Researcher: The target is a bacterial stress-response A/B barrel domain-containing protein: MRHIVIFKYKPTATHDQIEKVTAALAELKNTIPGIVAFEHGINDSPEQKNLGYTHVYMFTFEDAAARDEYLPHPKHKEFGQMLEKLDILEDAFVIDYIP

The starting design is a 71-residue minibinder: SMKQKQFEKALAFANTLLYVADRSENPEFKEALQEAAVLLVEANFPIVGPEEGRRLWEKLLAEDAERRAAQ

Modelled complex:
């Protein structure tokens, strides 16, 4: 099961704040069961074809049940609260699918 | 229109997924992003109609390929 998230950060987001978000997501693989892999990347193109949606994060879950347990997990909720307090996220989009 | 802006947003997501895929050295991540881009755009074809959706998607892919080849 693949869980892909695309973030659009506010212009006020700093490199250090974005790095903190990436590190916090990476740590969820260590604290939430059933996450097999974490990958991420950036679209740093100067062209405006991405509309500011530049950061991609992916978890690979062992199955759909692991993904379903991830969403309400206390550590995932703690990440959401940290992200909200940083107030650097303008928008997010999620794609879930089974290969 | 609002529907057109929604489809343009889906194309922007796909642009980022393909860009990150092209730069990835991890073949599993590359394949995952490419598959996600296709699924995303196809799910949004009804917004503008299947023929127009496919035309816009193919145009984006061609422009992206040309731009990368020029770099």
């Amino acid at each position: 099961m693949r869980h892909i998230v695309i973030f659009k950060y506010k212009p006020t987001a700093t490199h250090d704040q974005i790095e903190k978000v990436t590190a916090a997501l990476a740590e969820l693989k260590n604290t939430i069961p059933g996450i097999v892999a974490f990958e991420h990347g950036i679209n740093d193109s100067p062209e405006q074809k991405n509309l500011g949606y530049t950061h991609v994060y992916m978890f690979t879950f062992e199955d759909a049940a692991a993904r379903d347990e991830y969403l309400p997990h206390p550590k995932h909720k703690e990440f959401g609260q940290m992200l909200e307090k940083l107030d650097i996220l303008e928008d997010a989009f999620v794609i879930d699918y089974i290969p | 229109s609002m529907k057109q802006k929604q489809f343009e947003k889906a194309l922007a997501f796909a642009n980022t997924l393909l860009y990150v895929a092209d730069r990835s050295e991890n073949p599993e991540f590359k394949e995952a992003l490419q598959e996600a881009a296709v699924l995303l755009v196809e799910a949004n074809f009804p917004i503008v109609g299947p023929e127009e959706g496919r035309r816009l998607w193919e145009k984006l892919l061609a422009e992206d390929a040309e731009r990368r080849a020029a770099q």

Where do they meet?

Modeller: Binder helices 1 and 2 lie across the target's strands, covering a hydrophobic patch of I4, I6, V56, M58, F93 and I95. Helix 1 also meets target loop residues, including N43, K49 and Y53, and helix 3 adds a salt bridge. Every structure and outcome here comes from computational prediction, not measurement.

Researcher: In helix 1, K9 contacts target Y53 and D91, A12 touches target N50 and L51, and N15 hydrogen-bonds to target N43. Loop residue N26 bonds to target E39. What does K9→L + A12→Y + N15→Y + N26→R do?

Modeller: That mutant is far inferior to the start by the score. R26 forms a salt bridge with target E39, but the bridge to target D91 goes, as do hydrogen bonds to target N43 and Y53. The tyrosines may crowd the target's loop, though no single mutation can be blamed.

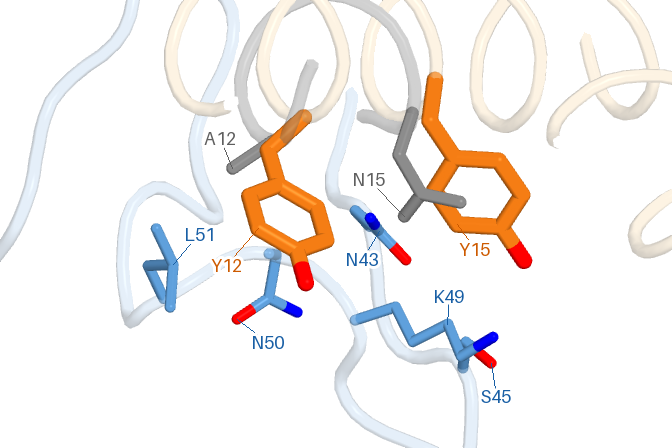
A12→Y and N15→Y near target N43, K49 and L51, with old side chains gray, new ones orange and target residues blue. In every panel, a dashed line is a polar contact in that particular model; the discussion ignores those that don't recur across predictions.

Researcher: L40, in helix 2, rests on target F93. What about L40→A?

Modeller: The score is about level. Alanine still reaches target F93, though binder A36 loses target I95, so leucine's bulk seems dispensable here.

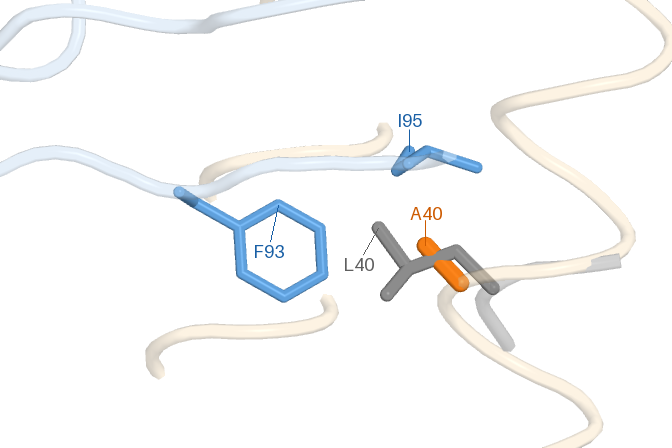
L40→A beside target F93 and I95.

Researcher: T16, in helix 1, hydrogen-bonds to target N43 and the backbone of target Y53. How does N15→Q + T16→A + N26→S + L40→Y fare?

Modeller: By the score, it is greatly inferior. Positions 15 and 16 lose their hydrogen bonds, S26 keeps the bond to target E39, and Y40 touches target I95 instead of F93. Losing threonine's hydroxyl is a plausible cause, but it isn't isolated.

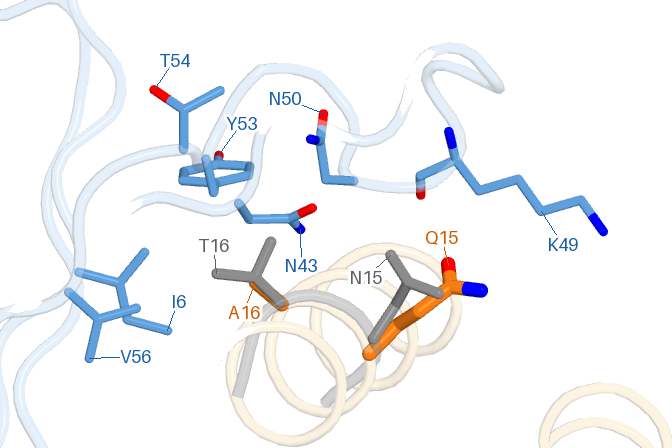
T16→A and N15→Q near target N43, K49 and Y53.

Researcher: And K9→Y alone, replacing the lysine that bonds to target Y53 and pairs with target D91?

Modeller: It scores much like the start. Tyrosine gives up both interactions and leans on target L51, suggesting that the salt bridge is replaceable.

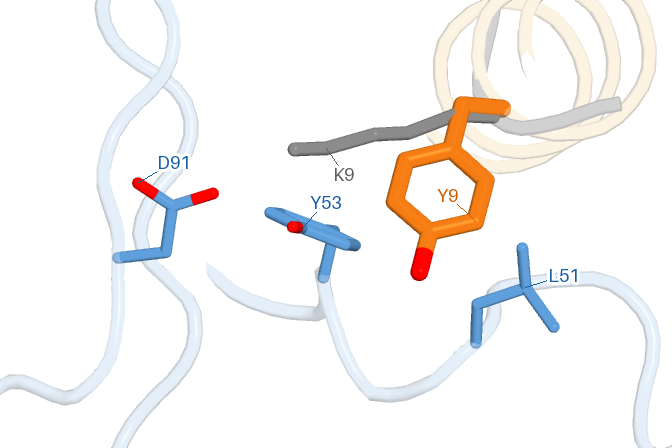
K9→Y with target L51, Y53 and D91.

Researcher: L17, in helix 1, covers target I6 and V56. In helix 2, F29 lies against target E39, H40 and M58, L33 against target I4, and L40 against target F93. What happens with L17→A + F29→L + L33→G + L40→K?

Modeller: The mutant is far inferior by the score. The binder can't be placed reliably, so its new contacts are unknown. Removing so much hydrophobic surface probably undermines the interface, and glycine may also loosen helix 2.

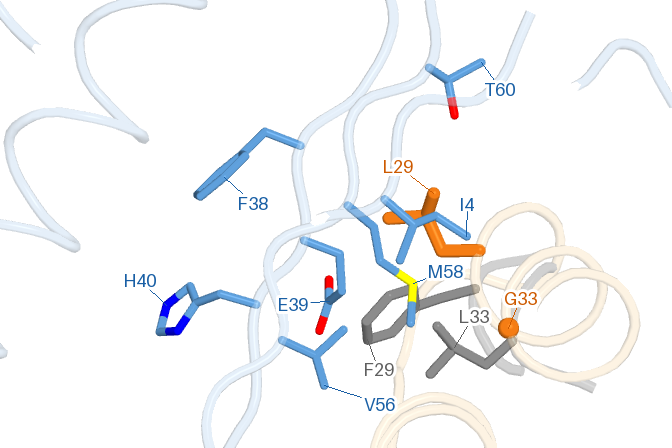
F29→L and L33→G with target I4, E39, H40 and M58.

Researcher: Binder L39, in helix 2, touches target Y97. Does L39→M matter?

Modeller: The score hardly moves. Methionine meets the same ring, apparently serving as well as leucine.

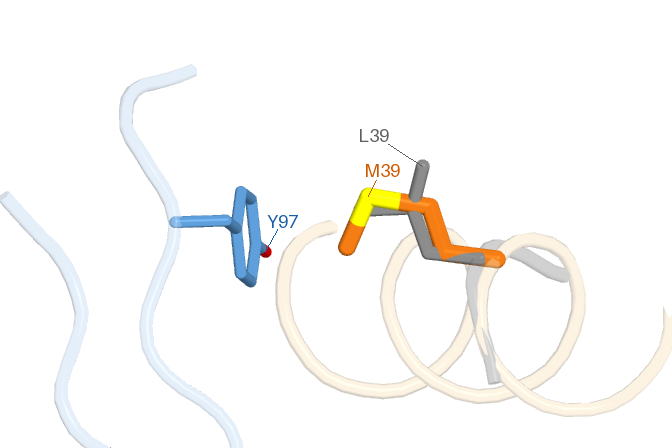
L39→M beside target Y97.

Researcher: What about L39→I at that same contact?

Modeller: It too is comparable to the start. Isoleucine keeps target Y97, so the exact shape of a medium hydrophobic side chain seems unimportant here.

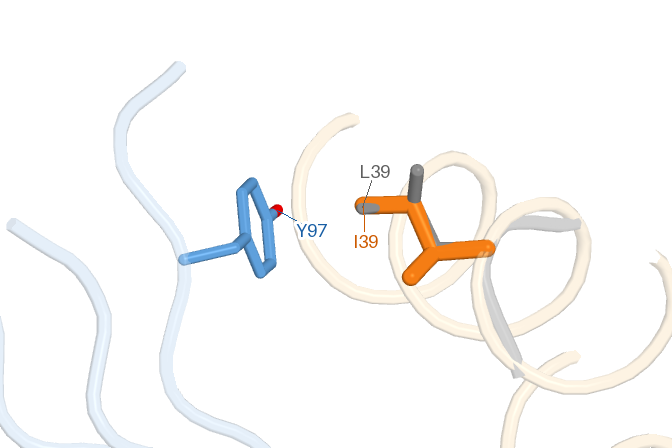
L39→I beside target Y97.

Researcher: Besides making its hydrogen bonds, T16 nestles against target N43 and T54. What does T16→W give?

Modeller: A mutant inferior by a wide margin on the score. Tryptophan reaches further, to target I6, N50 and V56, and bonds to the target backbone. However, the hydrogen bond to target N43 goes, and binder K9 loses its bridge to target D91. The large ring probably displaces its neighbours, so extra contacts needn't mean a better fit.

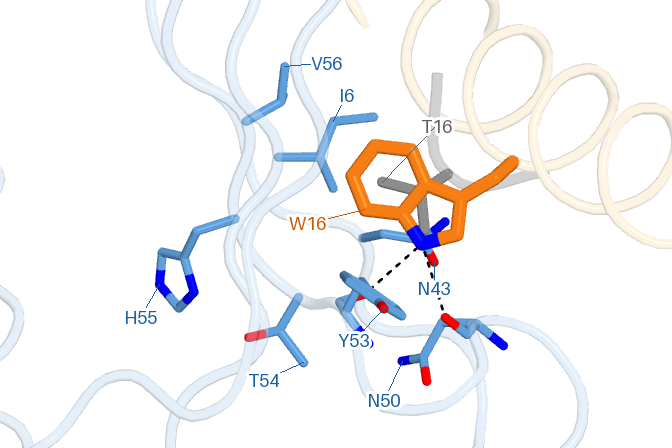
T16→W among target I6, N43, N50, Y53 and V56.

Researcher: A32, in helix 2, sits against target R2 and M58, and its backbone bonds to target Y97. How about A32→W?

Modeller: By the score, that is far inferior. Tryptophan keeps those contacts and adds target T60, while binder A36 shifts from target I95 to Y97. The contacts don't clearly explain such a drop, though the bulk may disturb how helix 2 sits.

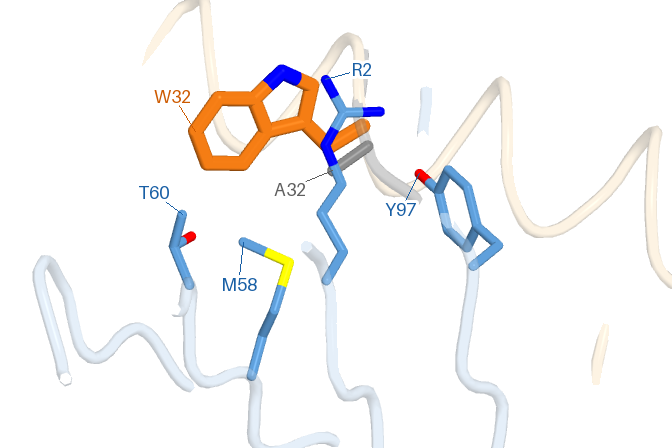
A32→W with target R2, M58, T60 and Y97.

Researcher: F13, in helix 1, lies among target I6, Y53 and F93. What does F13→I do?

Modeller: It is superior by the score and becomes the best design so far. Isoleucine touches the same target residues, while binder N15 loses contact with target K49. The smaller branched side chain may fit more comfortably, though the contacts alone don't show why.

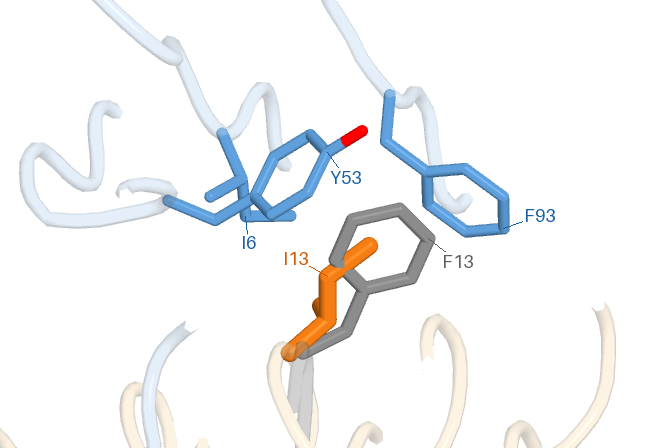
F13→I among target I6, Y53 and F93.

Researcher: With I13 in place, L40 touches both target F93 and I95. What about L40→F?

Modeller: The score rates this mutant superior, so the best design so far now carries I13 and F40. Phenylalanine keeps both partners, and binder N15 regains target K49. Its broad ring may cover this hydrophobic surface more fully.

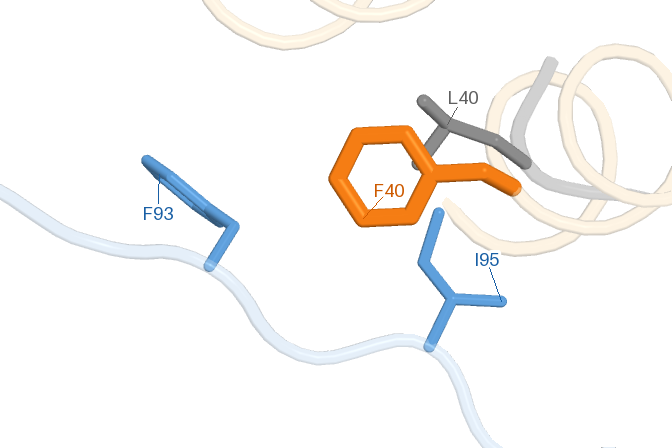
L40→F against target F93 and I95.

Researcher: V20, in helix 1, lies over target G41, I42 and N43. In helix 2, E35 pairs with target R2, A36 touches target I95, and L39 touches target Y97. How does V20→N + E35→Y + A36→F + L39→W compare?

Modeller: It is far inferior by the score to the best design so far. N20 bonds to the backbone of target I42 and F36 adds target I4 and Y97, but the salt bridge goes and W39 finds no lasting partner. Binder L17, A32 and L33 also lose contacts. Added bulk may lift the helices, although the mutations' effects can't be separated.

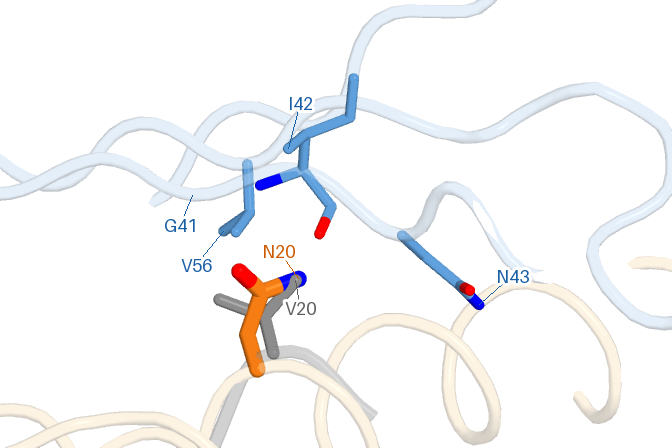
V20→N near target G41, I42, N43 and V56.

Researcher: I13, L17 and F29 cover the hydrophobic patch, while E63, in helix 3, pairs with target K49. What comes of I13→V + L17→E + F29→L + E63→D?

Modeller: The result is greatly inferior by the score. V13 keeps its partners, but E17 loses target V56, L29 loses target H40, and D63 only grazes target K49. A carboxylate against hydrophobic target I6 is probably costly, though any of these mutations may contribute.

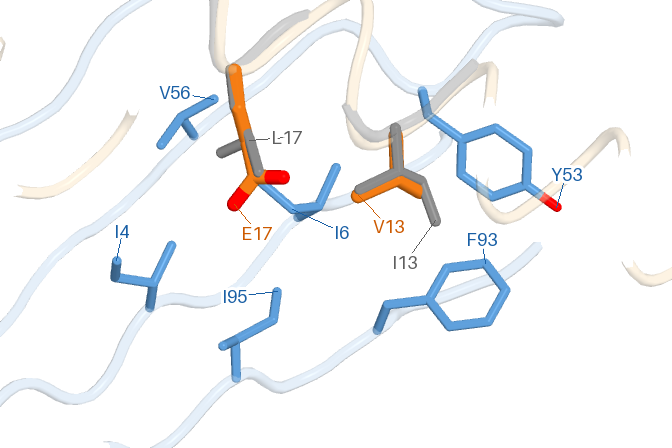
I13→V and L17→E near target I6, Y53, V56 and F93.

Researcher: N26 hydrogen-bonds from the binder's loop to target E39. And N26→S by itself?

Modeller: The score is essentially unchanged. Serine's hydroxyl bonds to the same glutamate, apparently standing in for the amide.

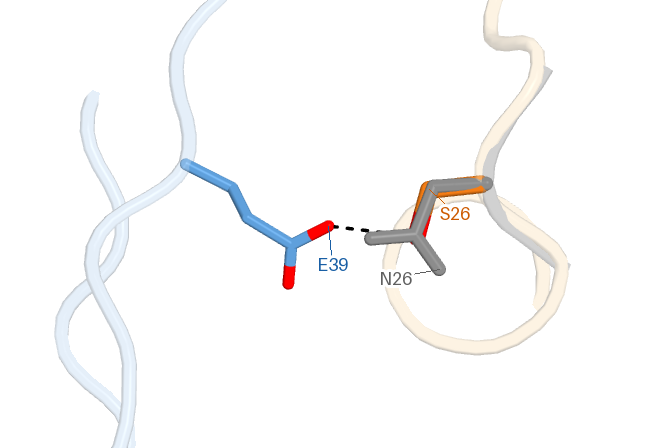
N26→S beside target E39.

Researcher: What about T16→L, at the threonine bonded to target N43 and Y53?

Modeller: That mutant is far inferior by the score. Leucine adds target V56 but makes neither hydrogen bond, and binder N15 loses target N43 and K49. Together with the tryptophan result, this suggests that the site wants a small, polar side chain.

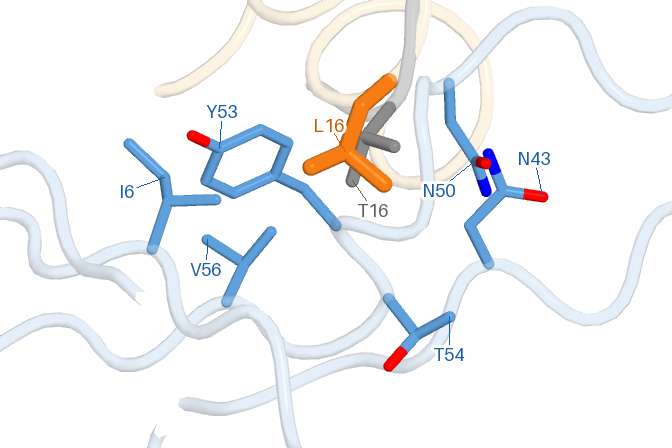
T16→L among target N43, Y53, T54 and V56.

Researcher: L39 still rests on target Y97. How does L39→I fare alongside I13 and F40?

Modeller: It is on a par with the best design so far. The contact persists, again pointing to a tolerant position, and leucine stays.

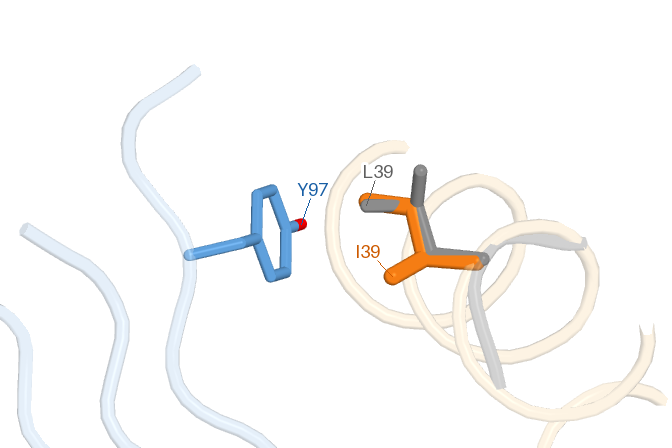
L39→I next to target Y97.

Researcher: And L17→A alone, where leucine covers target I6 and V56?

Modeller: By the score, it is inferior. Alanine makes no consistent contact with the target, probably because it is too short to reach the strands.

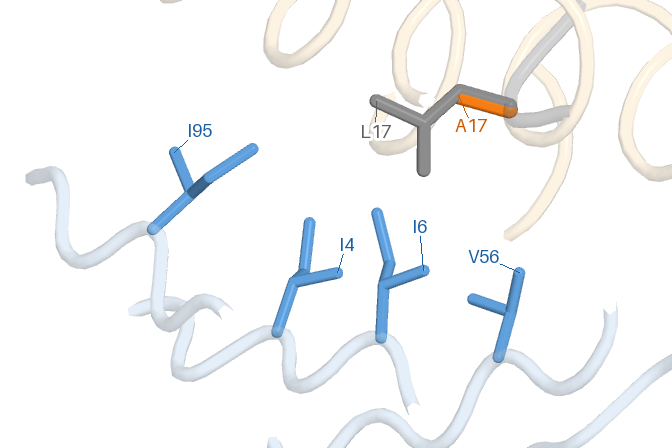
L17→A with target I4, I6, V56 and I95.

Researcher: I13 sits among target I6, Y53 and F93. What does I13→P do?

Modeller: Proline is inferior by the score. It keeps those partners, but binder V20 loses target N43, and binder E63 loses its bridge to target K49, which now has the like charge of binder R67 nearby. Lacking a backbone amide hydrogen, proline may distort helix 1 and shift the binder.

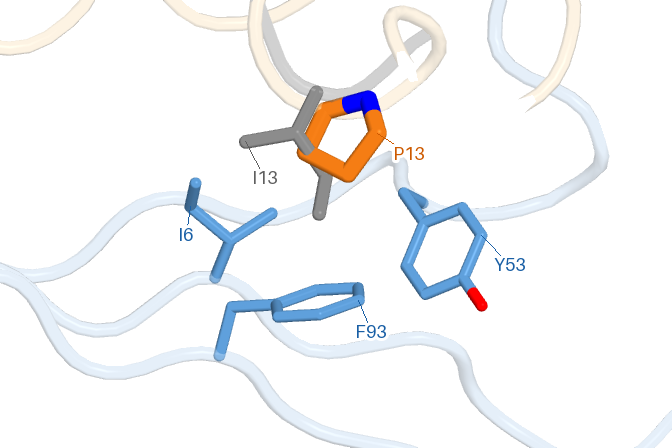
I13→P among target I6, Y53 and F93.

Researcher: A10, in helix 1, has no stable contact with the target. N15 meets target N43 and K49, N26 bonds to target E39, and F40 covers target F93 and I95. What about A10→I + N15→Q + N26→S + F40→L?

Modeller: This mutant is superior by the score and becomes the best design so far. I10 now reaches target F93, while Q15, S26 and L40 keep their predecessors' partners. The added hydrophobic contact is a plausible reason, but it isn't isolated. Q15 and S26 also appear in the far inferior mutant containing T16→A + L40→Y, which casts more suspicion on that pair.

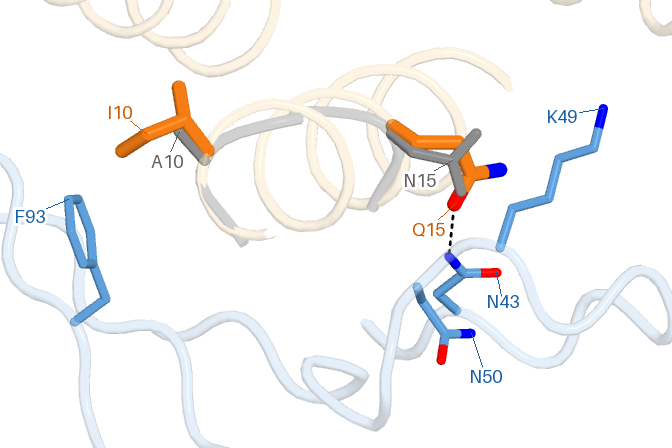
N15→Q and A10→I with target N43, K49 and F93.

Researcher: Which design ranks highest overall?

Modeller: That one, with this sequence: SMKQKQFEKILAIAQTLLYVADRSESPEFKEALQEAAVLLVEANFPIVGPEEGRRLWEKLLAEDAERRAAQ

It differs from the start by A10→I + F13→I + N15→Q + N26→S, with position 40 back to leucine. It is far superior to the start by the score, and its interface is predicted with confidence.

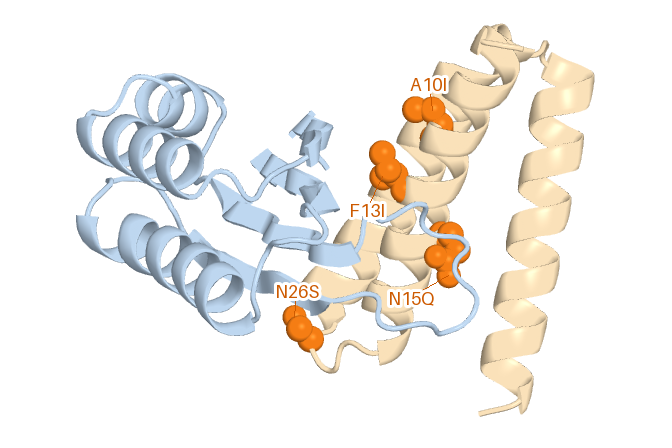
The whole final complex, with the target pale blue, the binder pale orange and side chains that differ from the start as orange spheres.

Researcher: So what does this target want from a binder?

Modeller: The predictions favor aliphatic side chains on helix 1, with I10, I13 and L17 together covering target I6, V56 and F93. Beside them, they favor small, polar T16, bonded to target N43 and Y53, with binder Q15 and Y19 adding hydrogen bonds to the loop.

On helix 2, the favored design keeps F29 and L33 on the hydrophobic patch, alanines at 32 and 36, and E35 paired with target R2, though of these only position 32 is varied alone. There is more freedom elsewhere in the binder: leucine, isoleucine or methionine at 39, leucine or phenylalanine at 40, asparagine or serine at 26, and lysine or tyrosine at 9.

The predictions disfavor larger hydrophobic residues at 16, tryptophan at 32, proline at 13, and a shortened or, less certainly, charged side chain at 17.